Nanobody substitutions at a helix-and-loop site of a bacterial decarboxylase

A glutamate near the start of a helix is the most distinctive residue of this site, with polar, charged and aromatic side chains of the starting nanobody (VHH) gathered around it. The target is 2-oxo-4-hydroxy-4-carboxy-5-ureidoimidazoline decarboxylase from Sporolactobacillus laevolacticus. All structures and changes in binding described here are computed, and none is measured.

Target sequence: MKLETLNAAATEKFVQLLDGIFEHSPWIVAETAKLKPFSSVDELFGAMESVVTSATHEQKATLINAHPRLGSAGKMTKNSTGEQQGAGLRNLEEEEAAAFSELNAEYEKTFDFPFIMAVRGKTKSEIYAVMKTRLSNAKKDEFETAIEEILQIAHFRLDDLLQAGDK

Starting binder: QVQLVESGGGLVQPGGSLRLSCVASGFTFRSWDLNWFRQAPGKEREFVAGVTGKRYIQYYADSVKGRFTVSRDDAKNTVYLQMNSLKPEDTGVYYCKRDRSMDGDDLWGQGTQVTVSS

In silico complex, binder last:
Amino acid sequence: MKLETLNAAATEKFVQLLDGIFEHSPWIVAETAKLKPFSSVDELFGAMESVVTSATHEQKATLINAHPRLGSAGKMTKNSTGEQQGAGLRNLEEEEAAAFSELNAEYEKTFDFPFIMAVRGKTKSEIYAVMKTRLSNAKKDEFETAIEEILQIAHFRLDDLLQAGDK
Amino acid sequence: QVQLVESGGGLVQPGGSLRLSCVASGFTFRSWDLNWFRQAPGKEREFVAGVTGKRYIQYYADSVKGRFTVSRDDAKNTVYLQMNSLKPEDTGVYYCKRDRSMDGDDLWGQGTQVTVSS
């Protein structure tokens, strides 16, 4: 998709075209649409980032809670499925799957929200090590880290969407 | 040209210490996550430690936690790995990696050899 297509779109179409950038959270792209036009992908992403970082705690918590668990067989969006497949999280051995399930459960018990990580370009062992380390972080720091990871996921997805249009 | 260059490897006795450095050039160092990996002969490359570009959060593999410390100096475009209480199983080539590439190609250094042997 080309950036010009987004800049020319009315708000409803803009939101539709950017569906899946943020998990079940169309309000982010709806607010972003108010800041058109964008001169670059970086400017567009910066606008999205500003909308998210300026949101209320409740809005951020809802955004966090919309995300699927890593290494789960549960229902996911097409984007989340592709990302976890690329990291090898859809083809875990039995022992690996049990280890990830245990860490997800422990993380959610500790922080009362799901573990979120942008897994593109990461190995299973790296993802596991990050999960274990983040269990020791303060809840406030983990909430902010989850938001930063969501923004990284969105950045990867947006770049893919607009790179395809340049080709 | 963008690149990462590791240094500080060598031969050390068990229980010894080494400090690895990874110097970045050709890109804005701040904001990138920087990671250390290692590879023993005949094994896959495995994660060792990493530090985020924002908030400077440090991550460690279980096998090195409490023995290794990762840090960064953004003014020098350098990430460090302080390795203490070294064991023979820490032997391998240590690589620096820049994470979060948008084009899907991660940036790796050439590696530095660490050998822990009596």

Numbering is sequential along each chain, with no antibody scheme applied, and every substitution is in the binder. The glutamate is the target's E126. It accepts a hydrogen bond from binder N35, forms a salt bridge with K97 and packs against F47. Elsewhere, CDR2 meets the target's helical surface, and CDR3 reaches from the loop at G121 and K122 to the helix bearing F156. The starting design is the first running best.

Round 1. The bottom line on R55H with Q58H is poorer predicted binding. In CDR2, R55 forms salt bridges with the target's D141 and E144 and packs against E148, while Q58 only grazes T133. The variant has no reliable pose. Histidine is shorter than arginine and mostly neutral, so it plausibly serves this acidic patch less well, although Q58H may contribute. The starting design stays.

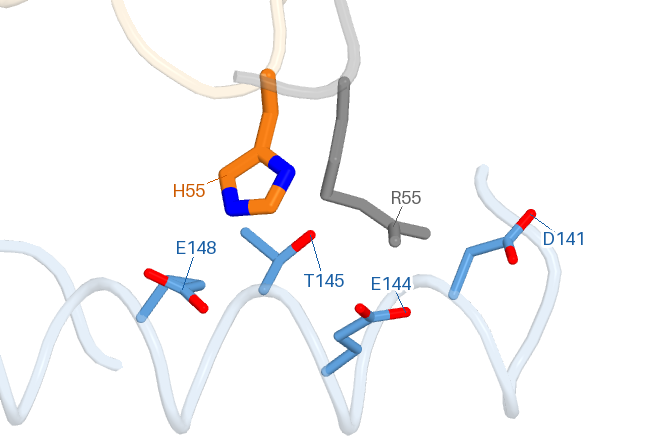
R55H near target D141, E144, T145 and E148, with the old side chain gray, the new one orange and target residues blue. Each close-up shows one of several predicted models, with close polar atoms joined by dashes; a bond that most other predictions lack is treated as absent in the text.

Round 2. If we introduce R100P, S101Q and D103S into CDR3, the prediction is much tighter binding. R100 bonds to the target's E149 and Q152 but lies near the like charge of K122; P100 instead packs against G121 and F156. Q101 adds a backbone hydrogen bond to Q152. D103 has no stable contact, whereas S103 hydrogen-bonds to R120, D160 and, through backbone, D159. Removing charge beside like charges may help, and it comes despite binder M102 losing H155 and F156. No substitution can be credited alone, and all three are carried forward.

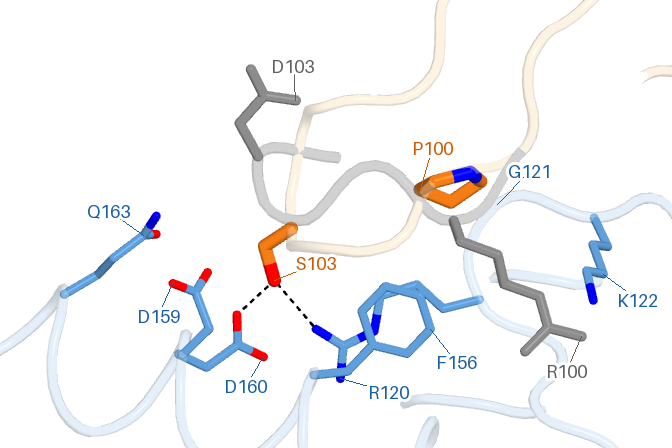
R100P and D103S among target R120, G121, K122, F156, D159 and D160.

Round 3. With Y59M, P100Q and Q101N, the binder's predicted affinity falls sharply. In the running best, Y59 of CDR2 lies against the target's V130 and T133, P100 against G121 and F156, and Q101 bonds through backbone to Q152. The variant cannot be placed with confidence. Exchanging two rings for flexible chains may loosen the fit, and the set is dropped.

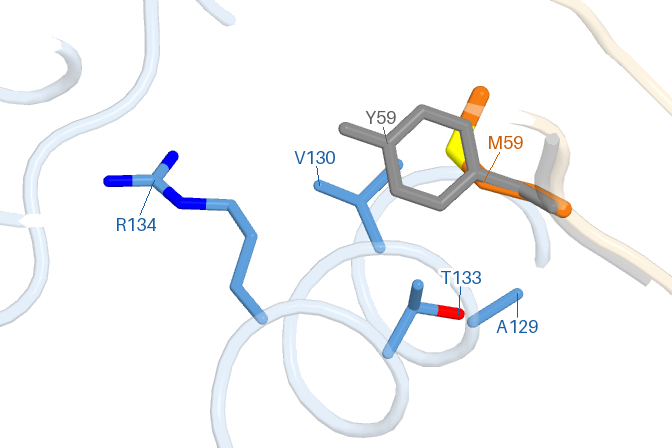
Y59M beside target A129, V130, T133 and R134.

Round 4. The K54R, Y56G, M102P variant shows improved binding in the model. K54 has no lasting contact by this stage, but R54 forms salt bridges with the target's E148 and E149. M102 packs against D159, whereas P102 lies against Q152, H155 and F156, an aromatic patch that suits a compact ring. Position 56 stays out of the interface. The binder's K97 salt bridge to E126 and Q101 bond to Q152 are lost, but the new contacts apparently compensate. This becomes the running best.

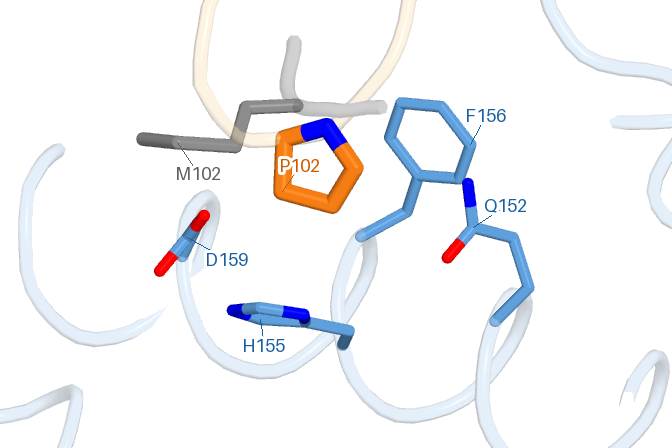
M102P near target Q152, H155, F156 and D159.

Round 5. By the model's reckoning, the R55P, D99N variant is a far weaker binder than the running best. R55 now hydrogen-bonds to the target's T145 and pairs with E148, neither of which a proline side chain can do. D99 rests against K122 and close to the like charge of E126, so neutralizing it could remove attraction as well as repulsion. No dependable pose emerges, and neither substitution is kept.

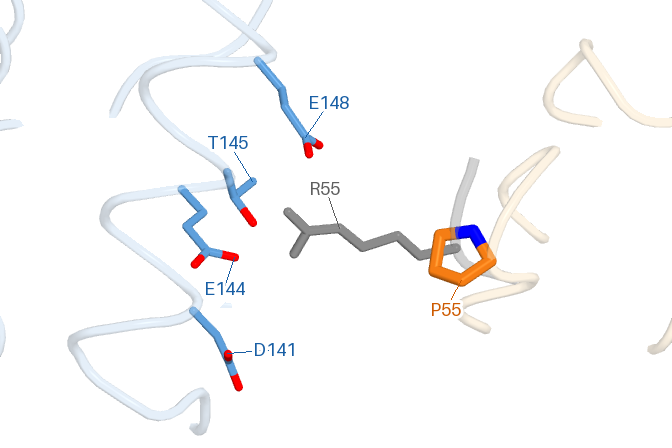
R55P, laid onto the earlier design's pose, near target D141, E144, T145 and E148.

Round 6. Following R54L and P102R, the binder is expected to bind much less tightly. Leucine cannot reproduce the salt bridges of R54 with the target's E148 and E149. Arginine puts a long, charged chain where P102 fits against Q152, H155 and F156. Either could explain the lack of a settled pose, and the running best stands.

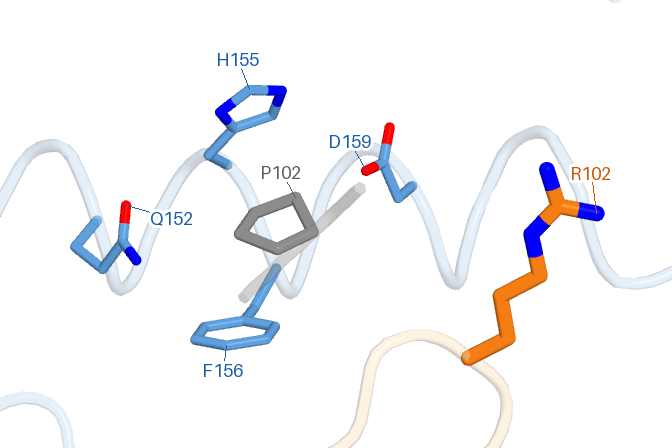
P102R, laid onto the earlier design's pose, near target Q152, H155, F156 and D159.

Round 7. For L34M, R55G and P102S, the bottom line is far poorer predicted binding. L34 in CDR1 makes no regular target contact. Glycine removes the side chain that bonds to the target's T145 and E148, and serine offers H155 and F156 less nonpolar surface than proline does. The model finds no convincing placement, so these explanations rest on the old contacts. The variant is set aside.

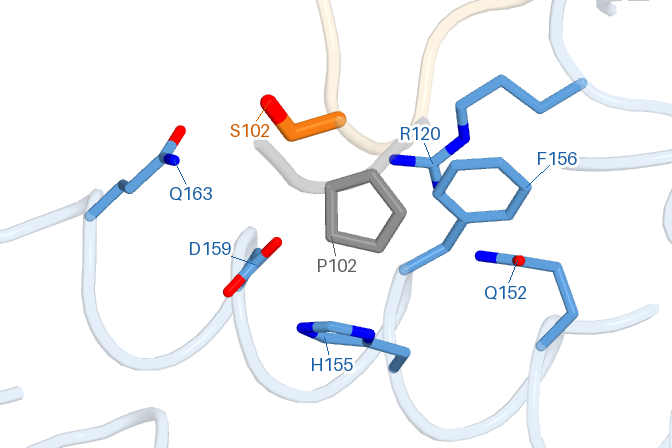
P102S among target Q152, H155, F156 and D159.

Round 8. If we introduce Y59L, K97N and D99S, we see much looser modelled binding. Leucine lacks the flat ring that Y59 lays on the target's V130 and T133. Asparagine probably cannot reach the backbone of G121, to which K97 hydrogen-bonds, and serine removes the negative charge beside K122. The pose is uncertain, the causes cannot be separated, and nothing is carried forward.

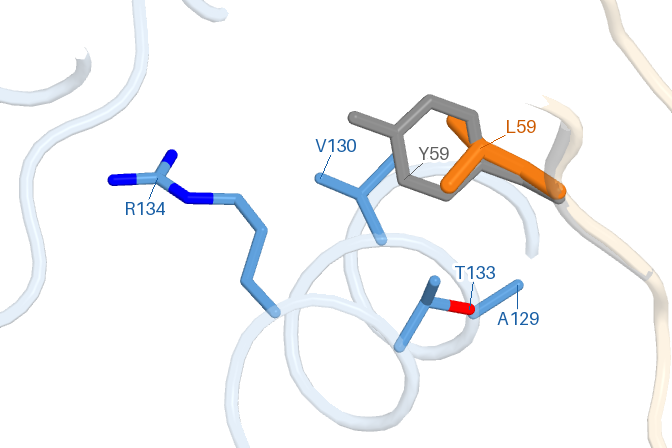
Y59L, laid onto the earlier design's pose, beside target A129, V130, T133 and R134.

Round 9. The binder is modified through G53S and Q101T, and its computed affinity drops steeply. G53 in CDR2 has no stable contact and Q101 only brushes the target's Q152 and F156, so the contacts do not explain the result or the absence of a reliable pose. A change in loop shape is possible, since glycine permits unusual backbone angles and branched threonine restricts them. The running best is unchanged.

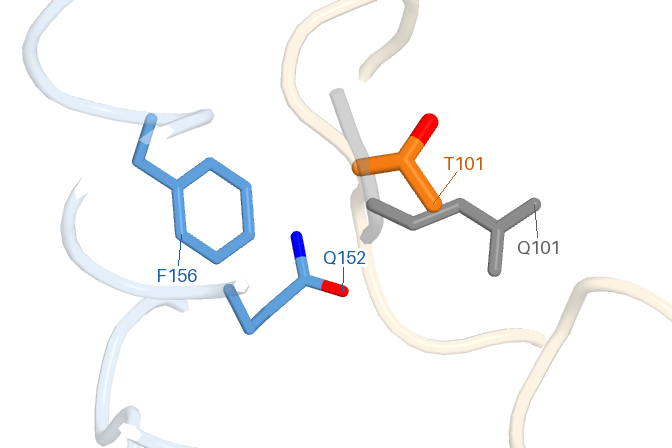
Q101T near target Q152 and F156.

Round 10. The D99L, P100Y, P102Y variant shows greatly reduced predicted binding. P100 sits against the target's R120 and G121, and P102 against Q152, H155 and F156. Tyrosines add bulk and release the backbone restraint of both prolines, while leucine at 99 brings a nonpolar group between the charges of K122 and E126. Any of these may be why no trustworthy pose is found. The set is discarded.

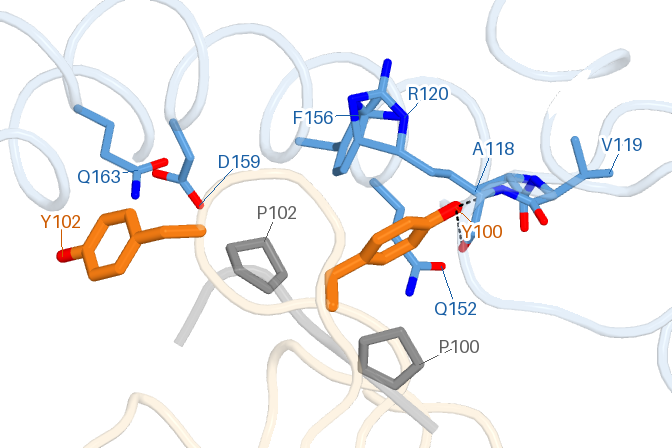
P100Y and P102Y among target V119, R120, Q152, F156 and D159.

Round 11. The model rates the I57L, G104S variant a stronger binder than the running best. I57 in CDR2 has no persistent contact, whereas L57 packs against the target's T133 and R134, perhaps because leucine branches farther from the backbone. Position 104 makes no steady contact as either residue. Elsewhere, binder D99 regains its salt bridge with K122 and Q101 hydrogen-bonds to Q152, while F47 loses a backbone bond to S125. L57 is the more evident contributor but is not tested alone, and both substitutions are kept.

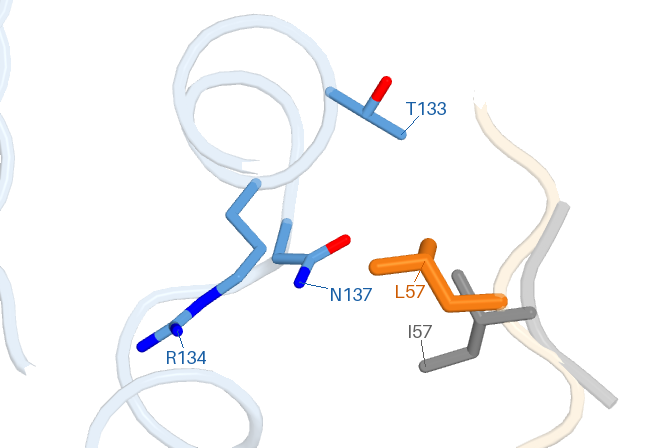
I57L beside target T133, R134 and N137.

Round 12. Following F29V and R30S, the binder is predicted to bind more tightly. Neither CDR1 position touches the target consistently before or after, so the contacts do not account for the gain. An indirect effect of the smaller side chains on the loop is only a conjecture. This variant becomes the running best.

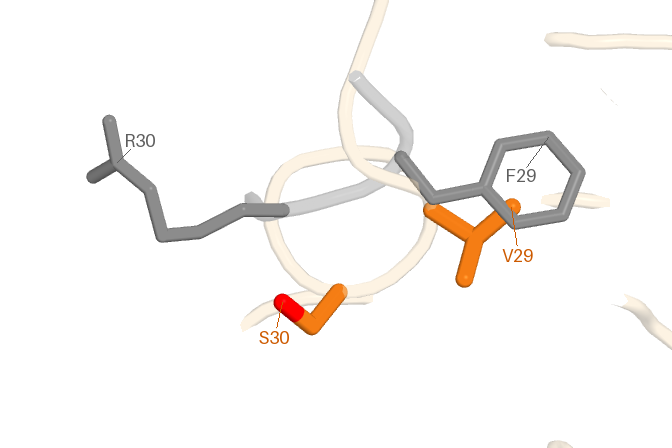
F29V and R30S, with no target residue close enough to be drawn.

Round 13. The bottom line on R55G with P102S is much poorer computed binding. This pair recurs from round 7, now without L34M and on a later design, and here the contacts can be read. G55 loses the salt bridges to the target's E144 and E148 and the hydrogen bond to T145. S102 only skims F156 and D159, where P102 packs against both and against H155. Binder L57 also loses R134, and new bonds from Q101 to Q152 and S103 to D160 evidently do not compensate. Neither substitution is retained.

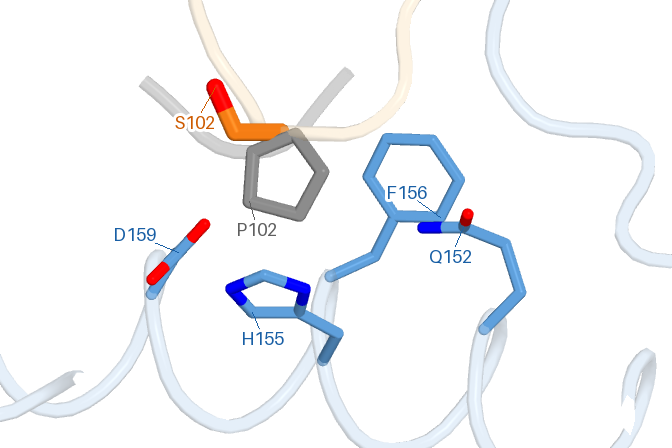
P102S near target Q152, H155, F156 and D159.

Round 14. If we introduce Y59R and P102F, far looser binding is expected. Y59 now covers the target's E126, A129 and V130, a partly nonpolar surface that probably suits a ring better than a charged chain. Phenylalanine is nonpolar but lacks the compactness and backbone constraint of P102, which lies against H155, F156 and D159. The variant has no well-defined pose and is dropped.

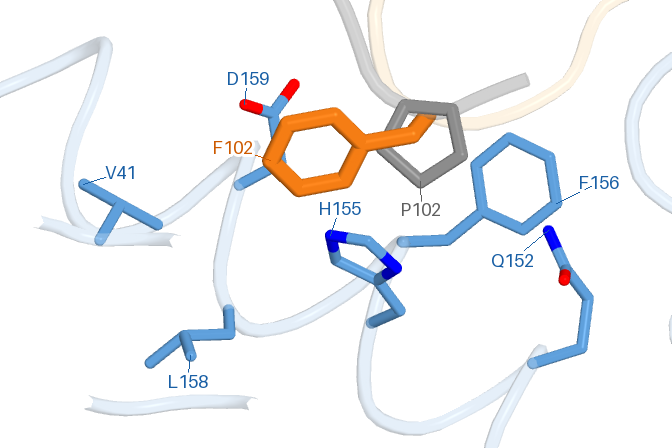
P102F, laid onto the earlier design's pose, near target Q152, H155, F156 and D159.

Round 15. With L57H and P100N, predicted affinity falls a long way. Histidine replaces the aliphatic side chain that packs against the target's T133 and R134, and asparagine replaces the rigid ring against R120 and G121. Both bring polar groups to packing positions, which may be why the model cannot settle on a placement. The running best holds.

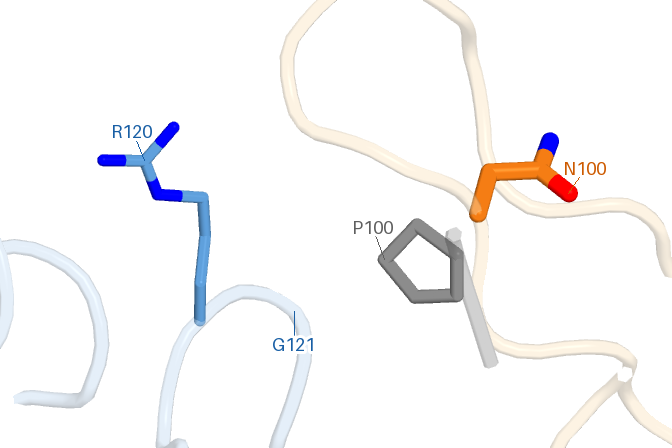
P100N beside target R120 and G121.

Round 16. The L57P, K97Q variant shows strongly reduced binding in the model. Proline has less reach than leucine toward the target's T133 and R134 and may distort CDR2. Glutamine can donate a hydrogen bond but is shorter than K97 and uncharged, so it may hold the G121 backbone less well. No reliable pose is available to test these ideas, and the pair is not kept.

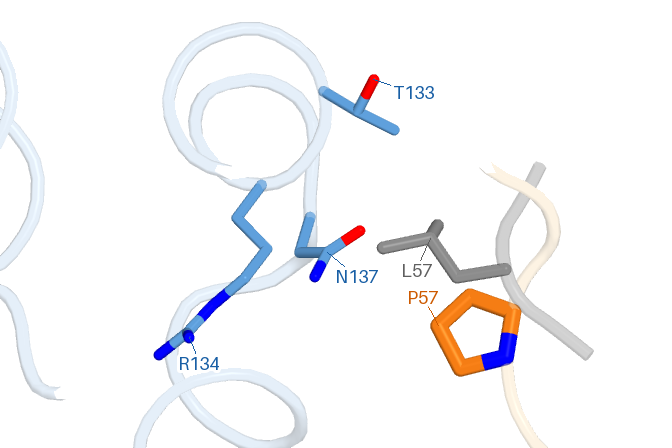
L57P beside target T133, R134 and N137.

The overall best is the round 12 design, which carries F29V, R30S, K54R, Y56G, I57L, R100P, S101Q, M102P, D103S and G104S. It is predicted to bind far better than the start, and its interface is modelled with confidence.

Final binder: QVQLVESGGGLVQPGGSLRLSCVASGFTVSSWDLNWFRQAPGKEREFVAGVTGRRGLQYYADSVKGRFTVSRDDAKNTVYLQMNSLKPEDTGVYYCKRDPQPSSDDLWGQGTQVTVSS

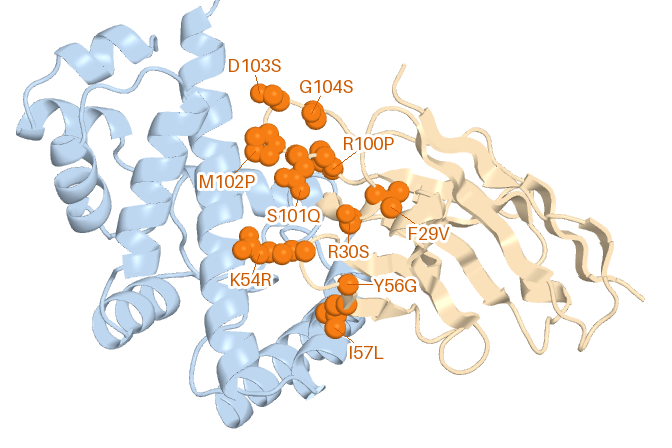
The whole final complex, with the target pale blue, the binder pale orange and side chains that differ from the start as orange spheres.

Because every round combines substitutions, the preferences at single positions are inferences. In CDR3, the predictions favor compact, rigid residues: P100 against the target's R120 and G121, and P102 against H155, F156 and D159. Neutral hydrogen-bonding residues accompany them, with Q101 meeting Q152 and S103 meeting D159 and Q163. In CDR2, they favor arginine toward the acidic helix, where R55 bonds to E144, T145 and E148 and R54 ends up packed against E148. They also favor leucine at 57 against T133 and R134, and tyrosine at 59 over E126, A129 and V130.

Around the target's E126 and the adjoining loop, the favored design keeps its original residues. Binder N35 hydrogen-bonds to E126, K97 to the G121 backbone, and D33 and D99 pair with K122. From the framework, F37 packs against T123, F47 covers S125, E126 and A129, and D62 pairs with K132. Of these, only K97 and D99 are varied. The predictions argue against removing the charges at 54, 55, 97 or 99, replacing Y59, putting histidine or proline at 57, and exchanging either CDR3 proline for a polar, charged or bulky aromatic residue.